Client: The target is an archaeal nucleotidyltransferase domain-containing protein: MVRTINTNVSEFIKKVKKKLNPEKIILFGSRARDDYLEDSDYDFVIISAEFKGMHFHDRIVRVLRLMKKPFPLDVICLTPEEFKSSLNKITILREAVNEGITI

The starting nanobody, numbered sequentially like the target, is: QVQLVESGGGLVQAGGSLRLSCAASGFTFSLSNMGWYRQAPGKEREFVAAISWFEGRTYYADSVKGRFTISRDNAKNTVYLQMNSLKPEDTAVYYCAVILRMRSLDDSLYAYWGQGTQVTVSS

The two are predicted to dock like this:
């Protein structure tokens, strides 16, 4: 199975690493399963201490602003503490860990 | 603070039309997914329509598809719901919402809601 990430998405990931110093980035959903359509969302979990004290929606906006060129991006933004405490409680996070690709 | 203020509700005869507006503030509207939900008396709140931040992609409940149109104006921080061919079954309080994930079953964890506007469709 070959994983294809275009240049726009790879530049976004570089900016996330630089600006948010994430503990972990997980790609999940159809892009991770390699069964996506051309217009399918990129689904990420981004785990960073930089989100501490930020309202959840503000975290999403902060991440979306890192895109140089817009693409269909859907993100879950958590602190390390939130990720650990929510992992067994939230189905989508368990699926991301079990089926996702750590970047 | 996130604020969502719905307007445009009212009483209308079956077959009529209404346009709902939702004025948004306290967040970056142009990067937010927006939606409309409704709740009739004695029923659970149900999804009506959504519009994404990315390219304004739209999604509709089957019960309103072809009759309702969601749109947005990023310059005015406003989302609209054009409701045509209204039926008595459309009677409900309509809520504007910020949708944190378009594809998550757990979207309710982070959604923000307005106070709602009443739509009443008489036969």
């Amino acid at each position: 199975m070959v994983r294809t990430i275009n240049t726009n998405v790879s530049e976004f990931i570089k900016k996330v690493k630089k600006k948010l110093n994430p503990e972990k980035i997980i790609l999940f959903g159809s892009r991770a399963r390699d069964d996506y359509l051309e217009d399918s969302d990129y689904d990420f979990v981004i785990i960073s201490a930089e989100f501490k004290g930020m309202h959840f929606h503000d975290r999403i906006v902060r991440v979306l602003r890192l895109m140089k060129k817009p693409f269909p991006l859907d993100v879950i933004c958590l602190t390390p503490e939130e990720f650990k405490s929510s992992l067994n409680k939230i189905t989508i996070l368990r699926e991301a860990v079990n089926e996702g690709i750590t970047i | 603070q996130v604020q969502l203020v719905e307007s445009g509700g009212g009483l209308v005869q079956a077959g009529g039309s209404l346009r709902l507006s939702c004025a948004a503030s306290g967040f970056t509207f142009s990067l937010s997914n927006m939606g409309w939900y409704r709740q009739a008396p004695g029923k659970e709140r149900e999804f009506v329509a959504a519009i994404s931040w990315f390219e304004g992609r739209t999604y509709y409940a089957d019960s309103v598809k072809g009759r309702f149109t969601i749109s947005r104006d990023n310059a005015k921080n406003t989302v609209y719901l054009q409701m045509n061919s209204l039926k008595p079954e459309d009677t409900a309080v309509y809520y504007c919402a910020v949708i944190l994930r378009m594809r998550s079953l757990d979207d309710s964890l982070y959604a923000y809601w307005g106070q709602g506007t009443q739509v009443t469709v008489s036969s």

Consultant: Every structure and binding change here is a computer prediction, not a measurement.

Client: Would swapping the binder's Arg57 to Ser and Val98 to Gln leave binding unaffected?

Consultant: No, predicted binding drops. In CDR2, Ser57 loses the arginine's hydrogen bond to the target's Asp39 backbone, while Gln98 in CDR3 only grazes target His57, as valine does. Despite new contacts elsewhere, the binder also loses its links to target Arg65 and, by salt bridge, Asp74.

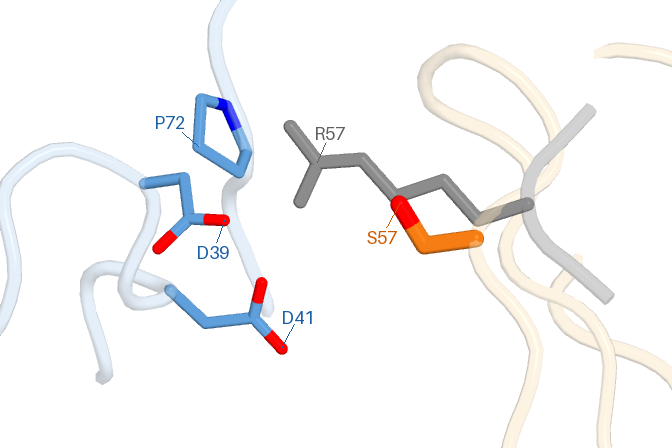
Binder Arg57 to Ser near target Asp39, Asp41 and Pro72, with the old side chain gray, the new one orange and the target's residues blue. These views use one predicted model apiece and draw its polar contacts as dashes; the text counts only contacts that most of the models share.

Client: True or false: Leu100 to Lys with Asp106 to Ser strengthens binding.

Consultant: False; predicted binding is far weaker, with no reliable pose. In CDR3, Leu100 packs against His57 and Ile60 on a target helix, while Asp106 has no steady contact. Burying a charge there is the likelier problem.

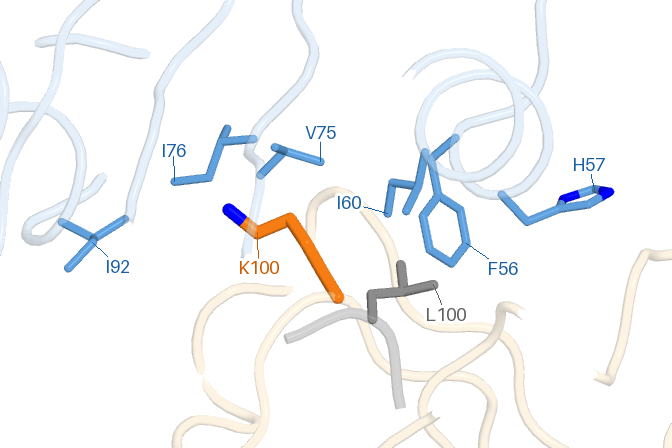
Binder Leu100 to Lys among target Phe56, His57, Ile60 and Ile76.

Client: Do Ser32 to Arg and Phe54 to Trp together strengthen or weaken binding?

Consultant: They are predicted to weaken it greatly, leaving the placement uncertain. Ser32 in CDR1 hydrogen-bonds to target His57, and Phe54 in CDR2 rests on the target's Pro70, Phe71 and Pro72 loop. Either larger replacement might crowd its site.

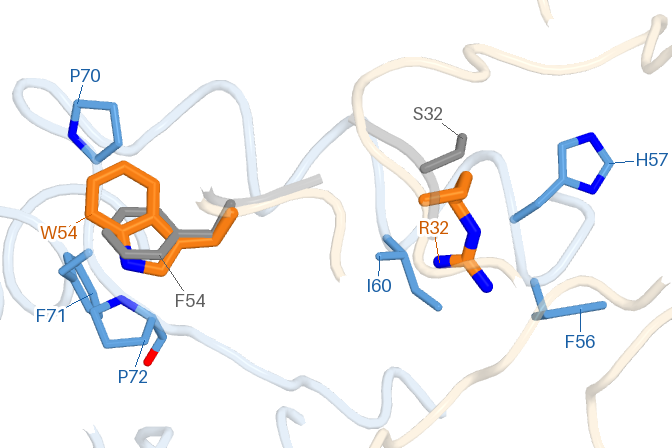
Binder Ser32 to Arg and Phe54 to Trp, with target His57, Pro70, Phe71 and Pro72.

Client: Phe54 to Asn with Arg103 to Lys would impair recognition. True?

Consultant: True, severely so in the prediction, which finds no dependable pose. Arg103 in CDR3 has no steady contact to lose, so suspicion falls on polar asparagine, a poor partner for the target's nonpolar proline-rich loop.

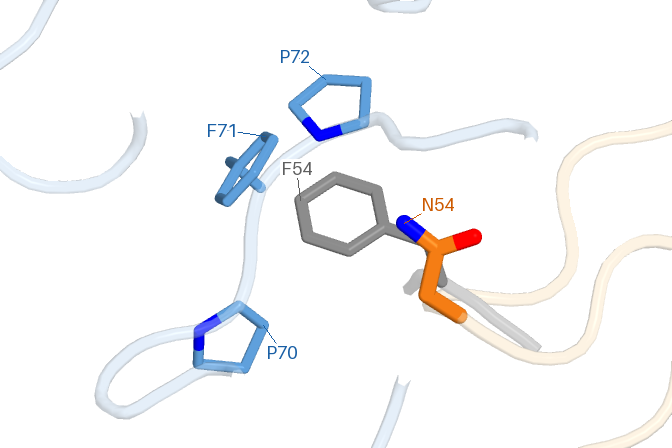
Binder Phe54 to Asn beside target Pro70, Phe71 and Pro72.

Client: How does Ser32 to Gly with Arg57 to Gln look?

Consultant: Very poor; predicted binding deteriorates and no convincing complex forms. Glycine lacks the hydroxyl for bonding to target His57, and glutamine may not reach the target's Asp39 backbone. Their effects can't be separated.

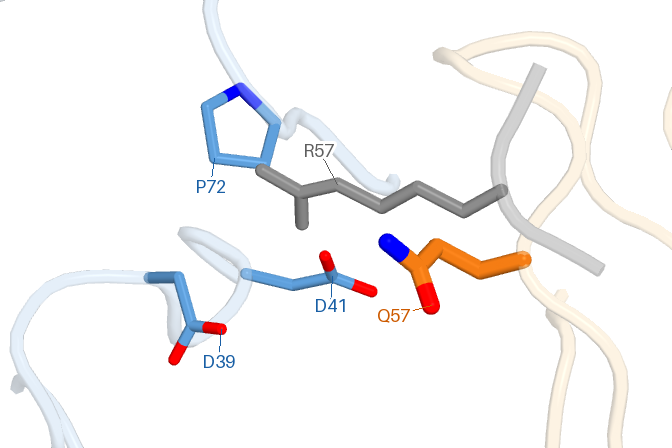
Binder Arg57 to Gln near target Asp39, Asp41 and Pro72.

Client: Would Leu31 to Val strengthen the grip?

Consultant: No, it sharply weakens the predicted grip and leaves the pose in doubt. Leu31 in CDR1 lies against the target helix at Val61, Leu64 and Arg65. Valine is hydrophobic too, but shorter and branched nearer the backbone, so shape seems to matter.

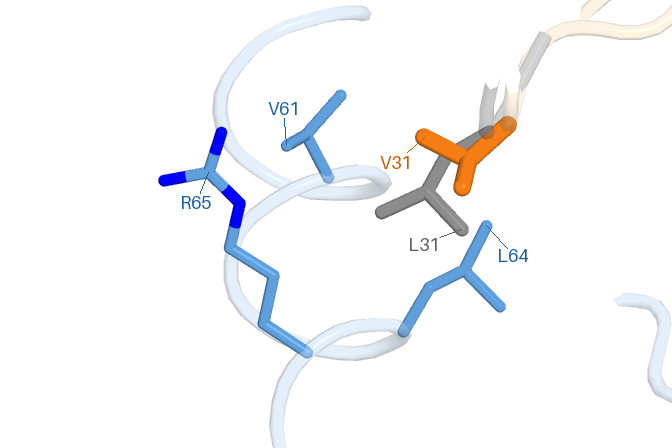
Binder Leu31 to Val against target Val61, Leu64 and Arg65.

Client: Is it true that Gly56 to Asp with Leu109 to Phe leaves binding unaffected?

Consultant: No, predicted binding rises. Leu109 in CDR3 touches target Ile90; phenylalanine keeps that contact and reaches target Phe56 too. The ring plausibly covers more hydrophobic surface, though Asp56, without a steady contact in CDR2, could contribute indirectly. Both swaps enter the best design so far.

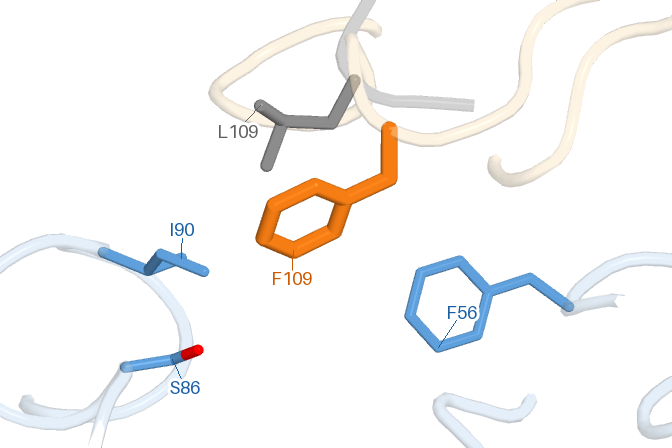
Binder Leu109 to Phe near target Phe56, Ser86 and Ile90.

Client: True or false: Phe54 to Lys strengthens binding.

Consultant: False; predicted binding gets much weaker, with no trustworthy pose. This lone swap replaces the ring on target Pro70, Phe71 and Pro72 with a charged chain, suggesting that the patch needs a nonpolar partner.

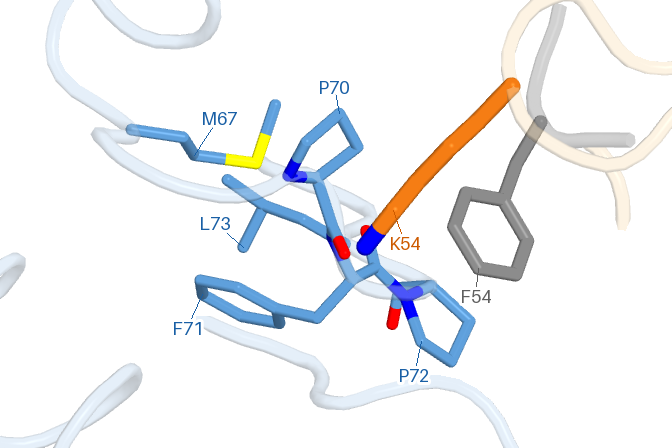
Binder Phe54 to Lys, overlaid on the earlier design's pose, near target Met67, Pro70, Phe71 and Pro72.

Client: Do Leu31 to Ala and Tyr110 to Trp strengthen or weaken binding?

Consultant: The prediction is a large weakening. Alanine only brushes the target helix where leucine packs on Leu64 and Arg65, echoing the problem with valine. In CDR3, Trp110 contacts target Ile76 instead of Phe56, and binder Ser32 loses its hydrogen bond.

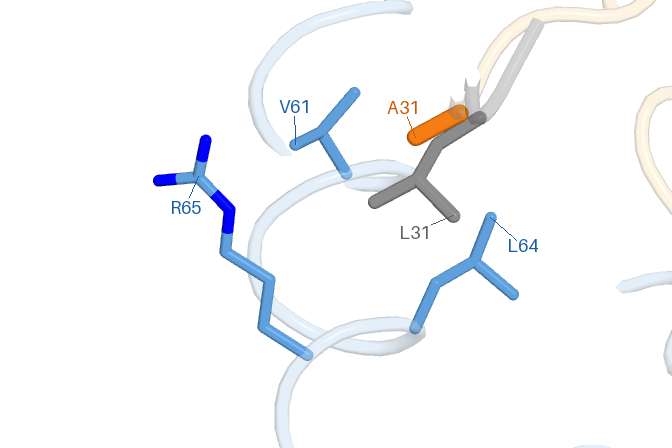
Binder Leu31 to Ala beside target Val61, Leu64 and Arg65.

Client: Val98 to Ser with Tyr112 to Gln would impair recognition. True?

Consultant: True, predicted recognition suffers. Ser98 trades packing on target His57 for a hydrogen bond. At the end of CDR3, Gln112 still touches that histidine but loses tyrosine's packing and hydrogen bond with target His55. Binder Thr28 and Ser32 lose their hydrogen bonds too.

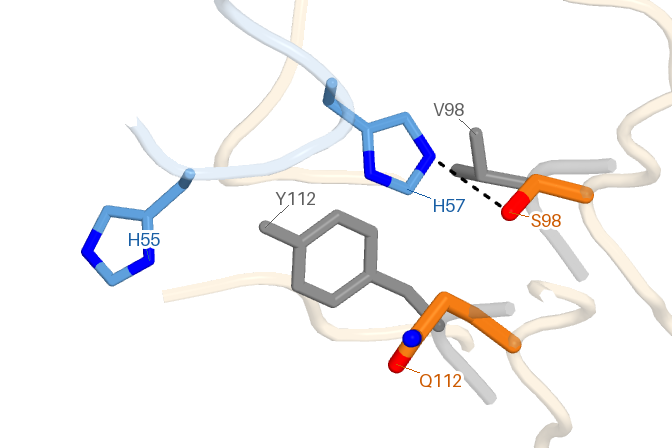
Binder Val98 to Ser and Tyr112 to Gln beside target His55 and His57.

Client: How does Val98 to Ser with Asp106 to Tyr look?

Consultant: Poor; modelled binding declines. Ser98 again hydrogen-bonds to target His57, and Tyr106 loses aspartate's faint touch on target Thr91. Every variant replacing Val98 with something polar fares worse, hinting that a nonpolar residue fits better, though each includes another swap.

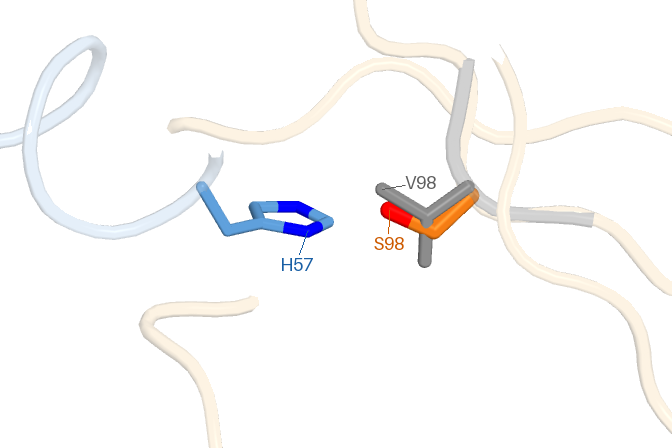
Binder Val98 to Ser beside target His57.

Client: Would Arg101 to Thr strengthen the grip?

Consultant: Yes, the predicted grip strengthens, even though this CDR3 arginine gives up salt bridges to target Asp43 and Asp74 and packing on Phe28. Threonine hydrogen-bonds to Asp74, as does the binder's Met102 backbone, and binder Trp53 now bonds to the target's Leu73 backbone. The smaller residue may let the loops settle against that strand, outweighing some lost contact with target His57. This becomes the best design so far.

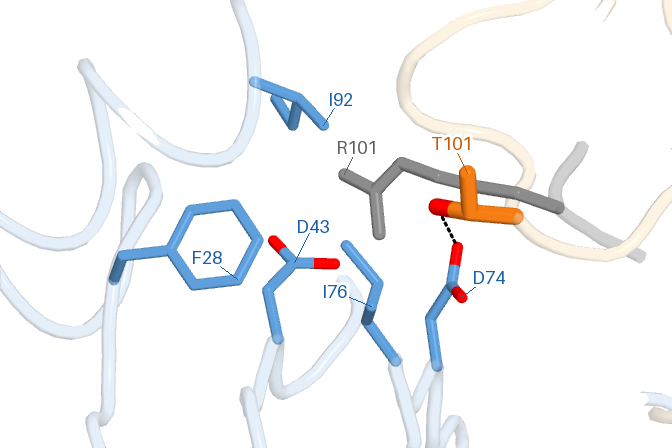
Binder Arg101 to Thr among target Phe28, Asp43, Asp74 and Ile76.

Client: Would Phe27 to Pro with Leu31 to Ile leave binding unaffected?

Consultant: No, predicted binding drops steeply despite some new contacts elsewhere. Position 27 in CDR1 goes from grazing target His57 to grazing Arg65, while Ile31 keeps target Val61 but loses Arg65. Proline may distort the loop, and isoleucine shares valine's early branching.

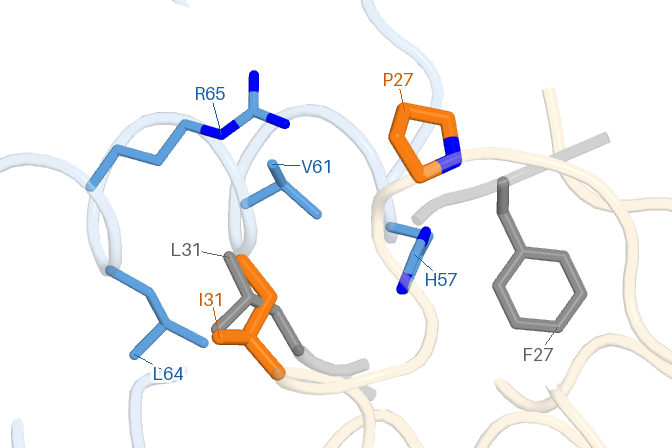
Binder Phe27 to Pro and Leu31 to Ile, with target His57, Val61 and Arg65.

Client: True or false: Phe54 to Met with Tyr110 to Val strengthens binding.

Consultant: True, predicted binding improves. Flexible, nonpolar methionine keeps the packing on target Pro70, Phe71 and Pro72, so a ring appears unnecessary. Val110 gives up tyrosine's contact with target Phe56. Binder Ser32 regains its hydrogen bond, and binder Asp56 meets target Pro72, albeit near the like-charged Asp41. Neither swap can take sole credit; both join the best design so far.

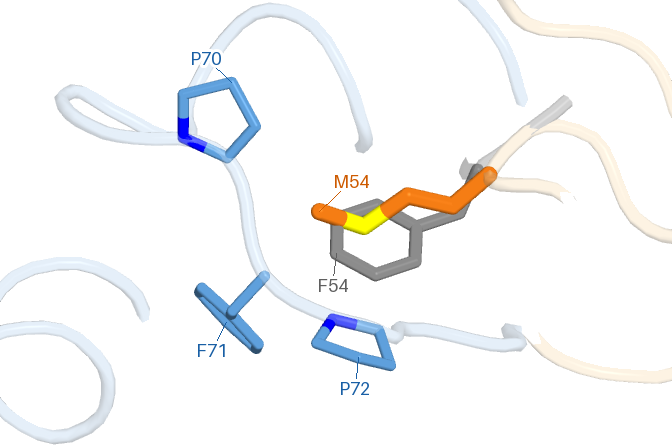
Binder Phe54 to Met against target Pro70, Phe71 and Pro72.

Client: Does Phe109 to Tyr strengthen or weaken binding?

Consultant: It is predicted to weaken it. Phenylalanine now packs on target Ile90 and Ile92, whereas tyrosine keeps only Ile92. The hydroxyl probably sits badly on this hydrophobic patch. Other contacts also slip, including binder Arg57's salt bridge to target Asp43.

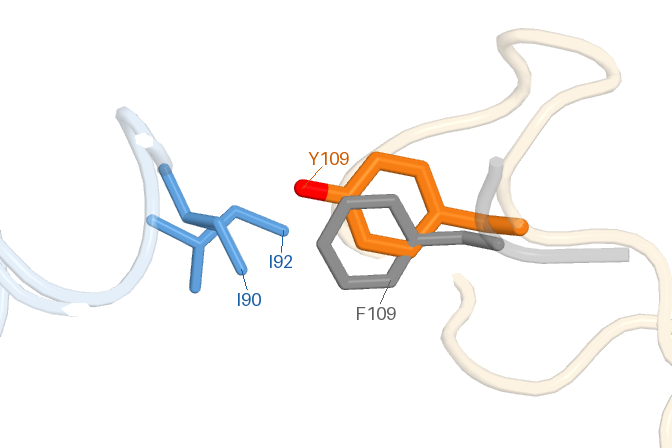
Binder Phe109 to Tyr beside target Ile90 and Ile92.

Client: Arg103 to Gln would impair recognition. True?

Consultant: Not true; predicted recognition holds steady. By now Arg103 forms salt bridges to target Asp43 and Glu95 but sits near the target's positive Arg33. Glutamine keeps the packing on target Phe28, Asp43 and Ile92 and hydrogen-bonds to Asp43. Lost attraction and relieved repulsion may cancel. Arginine stays.

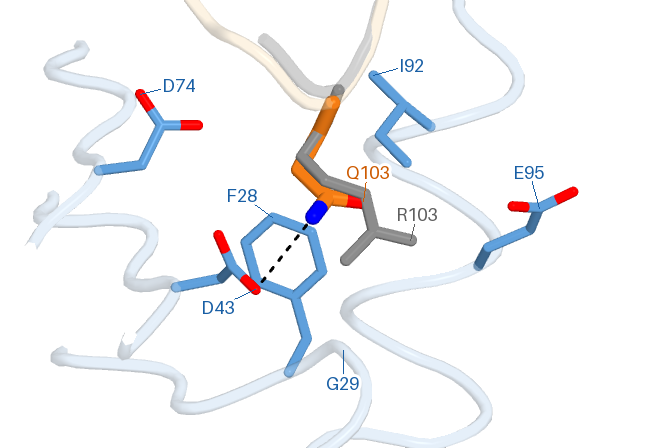
Binder Arg103 to Gln among target Phe28, Asp43, Ile92 and Glu95.

Client: How does Met54 to Asp with Leu100 to Lys look?

Consultant: Very poor in the prediction. Asp54 merely skims target Phe71 and Pro72, while Lys100 keeps target Phe56 but loses His57 and Ile60. Both put charge on largely nonpolar surfaces, consistent with the earlier lysine variants.

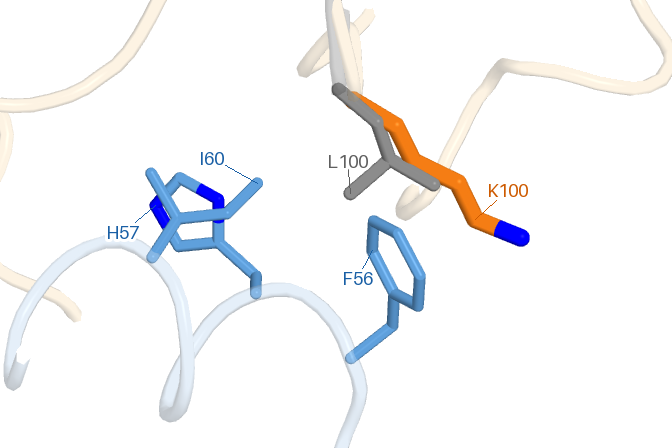
Binder Leu100 to Lys near target Phe56, His57 and Ile60.

Client: Would Leu31 to Met with Trp53 to Phe strengthen the grip?

Consultant: No, the predicted grip weakens greatly. Met31 retains leucine's contacts with target Leu64 and Arg65. In CDR2, Phe53 keeps target Leu64 but loses Met67, Pro70 and the Leu73 backbone hydrogen bond, which needs tryptophan's ring NH. That makes Phe53 the likelier cause.

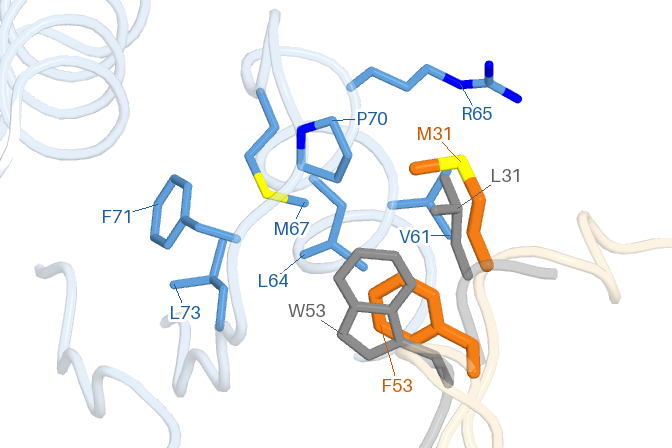
Binder Leu31 to Met and Trp53 to Phe, with target Leu64, Arg65, Met67, Pro70 and Leu73.

Client: Which design is best overall?

Consultant: The one carrying Phe54 to Met, Gly56 to Asp, Arg101 to Thr, Leu109 to Phe and Tyr110 to Val. It has a confidently modelled interface and is predicted to bind far better than the start.

Its sequence is: QVQLVESGGGLVQAGGSLRLSCAASGFTFSLSNMGWYRQAPGKEREFVAAISWMEDRTYYADSVKGRFTISRDNAKNTVYLQMNSLKPEDTAVYYCAVILTMRSLDDSFVAYWGQGTQVTVSS

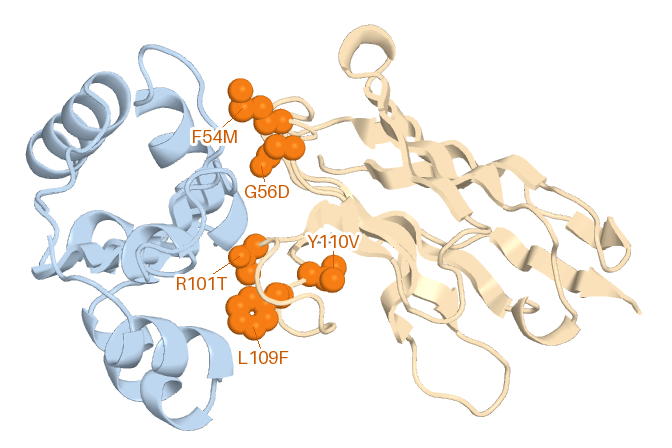
The final complex, with the target pale blue, the binder pale orange and side chains that differ from the start as orange spheres.

Client: What does this target want from a binder?

Consultant: The predictions favor well-fitted hydrophobic side chains: Leu31 and Leu100 on the target helix running from Phe56 to Arg65, Trp53 and Met54 around the target's Pro70 loop, and Phe109 on its Ile90 and Ile92. Binder Ser32, Val98 and Tyr112 appear worth keeping around target His57.

At target Asp74, they favor a small hydrogen-bonding threonine at binder position 101 over a salt-bridging arginine. Binder Arg57 ends up paired with target Asp41 and Asp43, while position 103 accepts arginine or glutamine.

They argue against shortening Leu31, putting polar or charged residues at 54, adding a hydroxyl at 109 and, on evidence from paired swaps only, placing lysine at 100 or shrinking Trp53.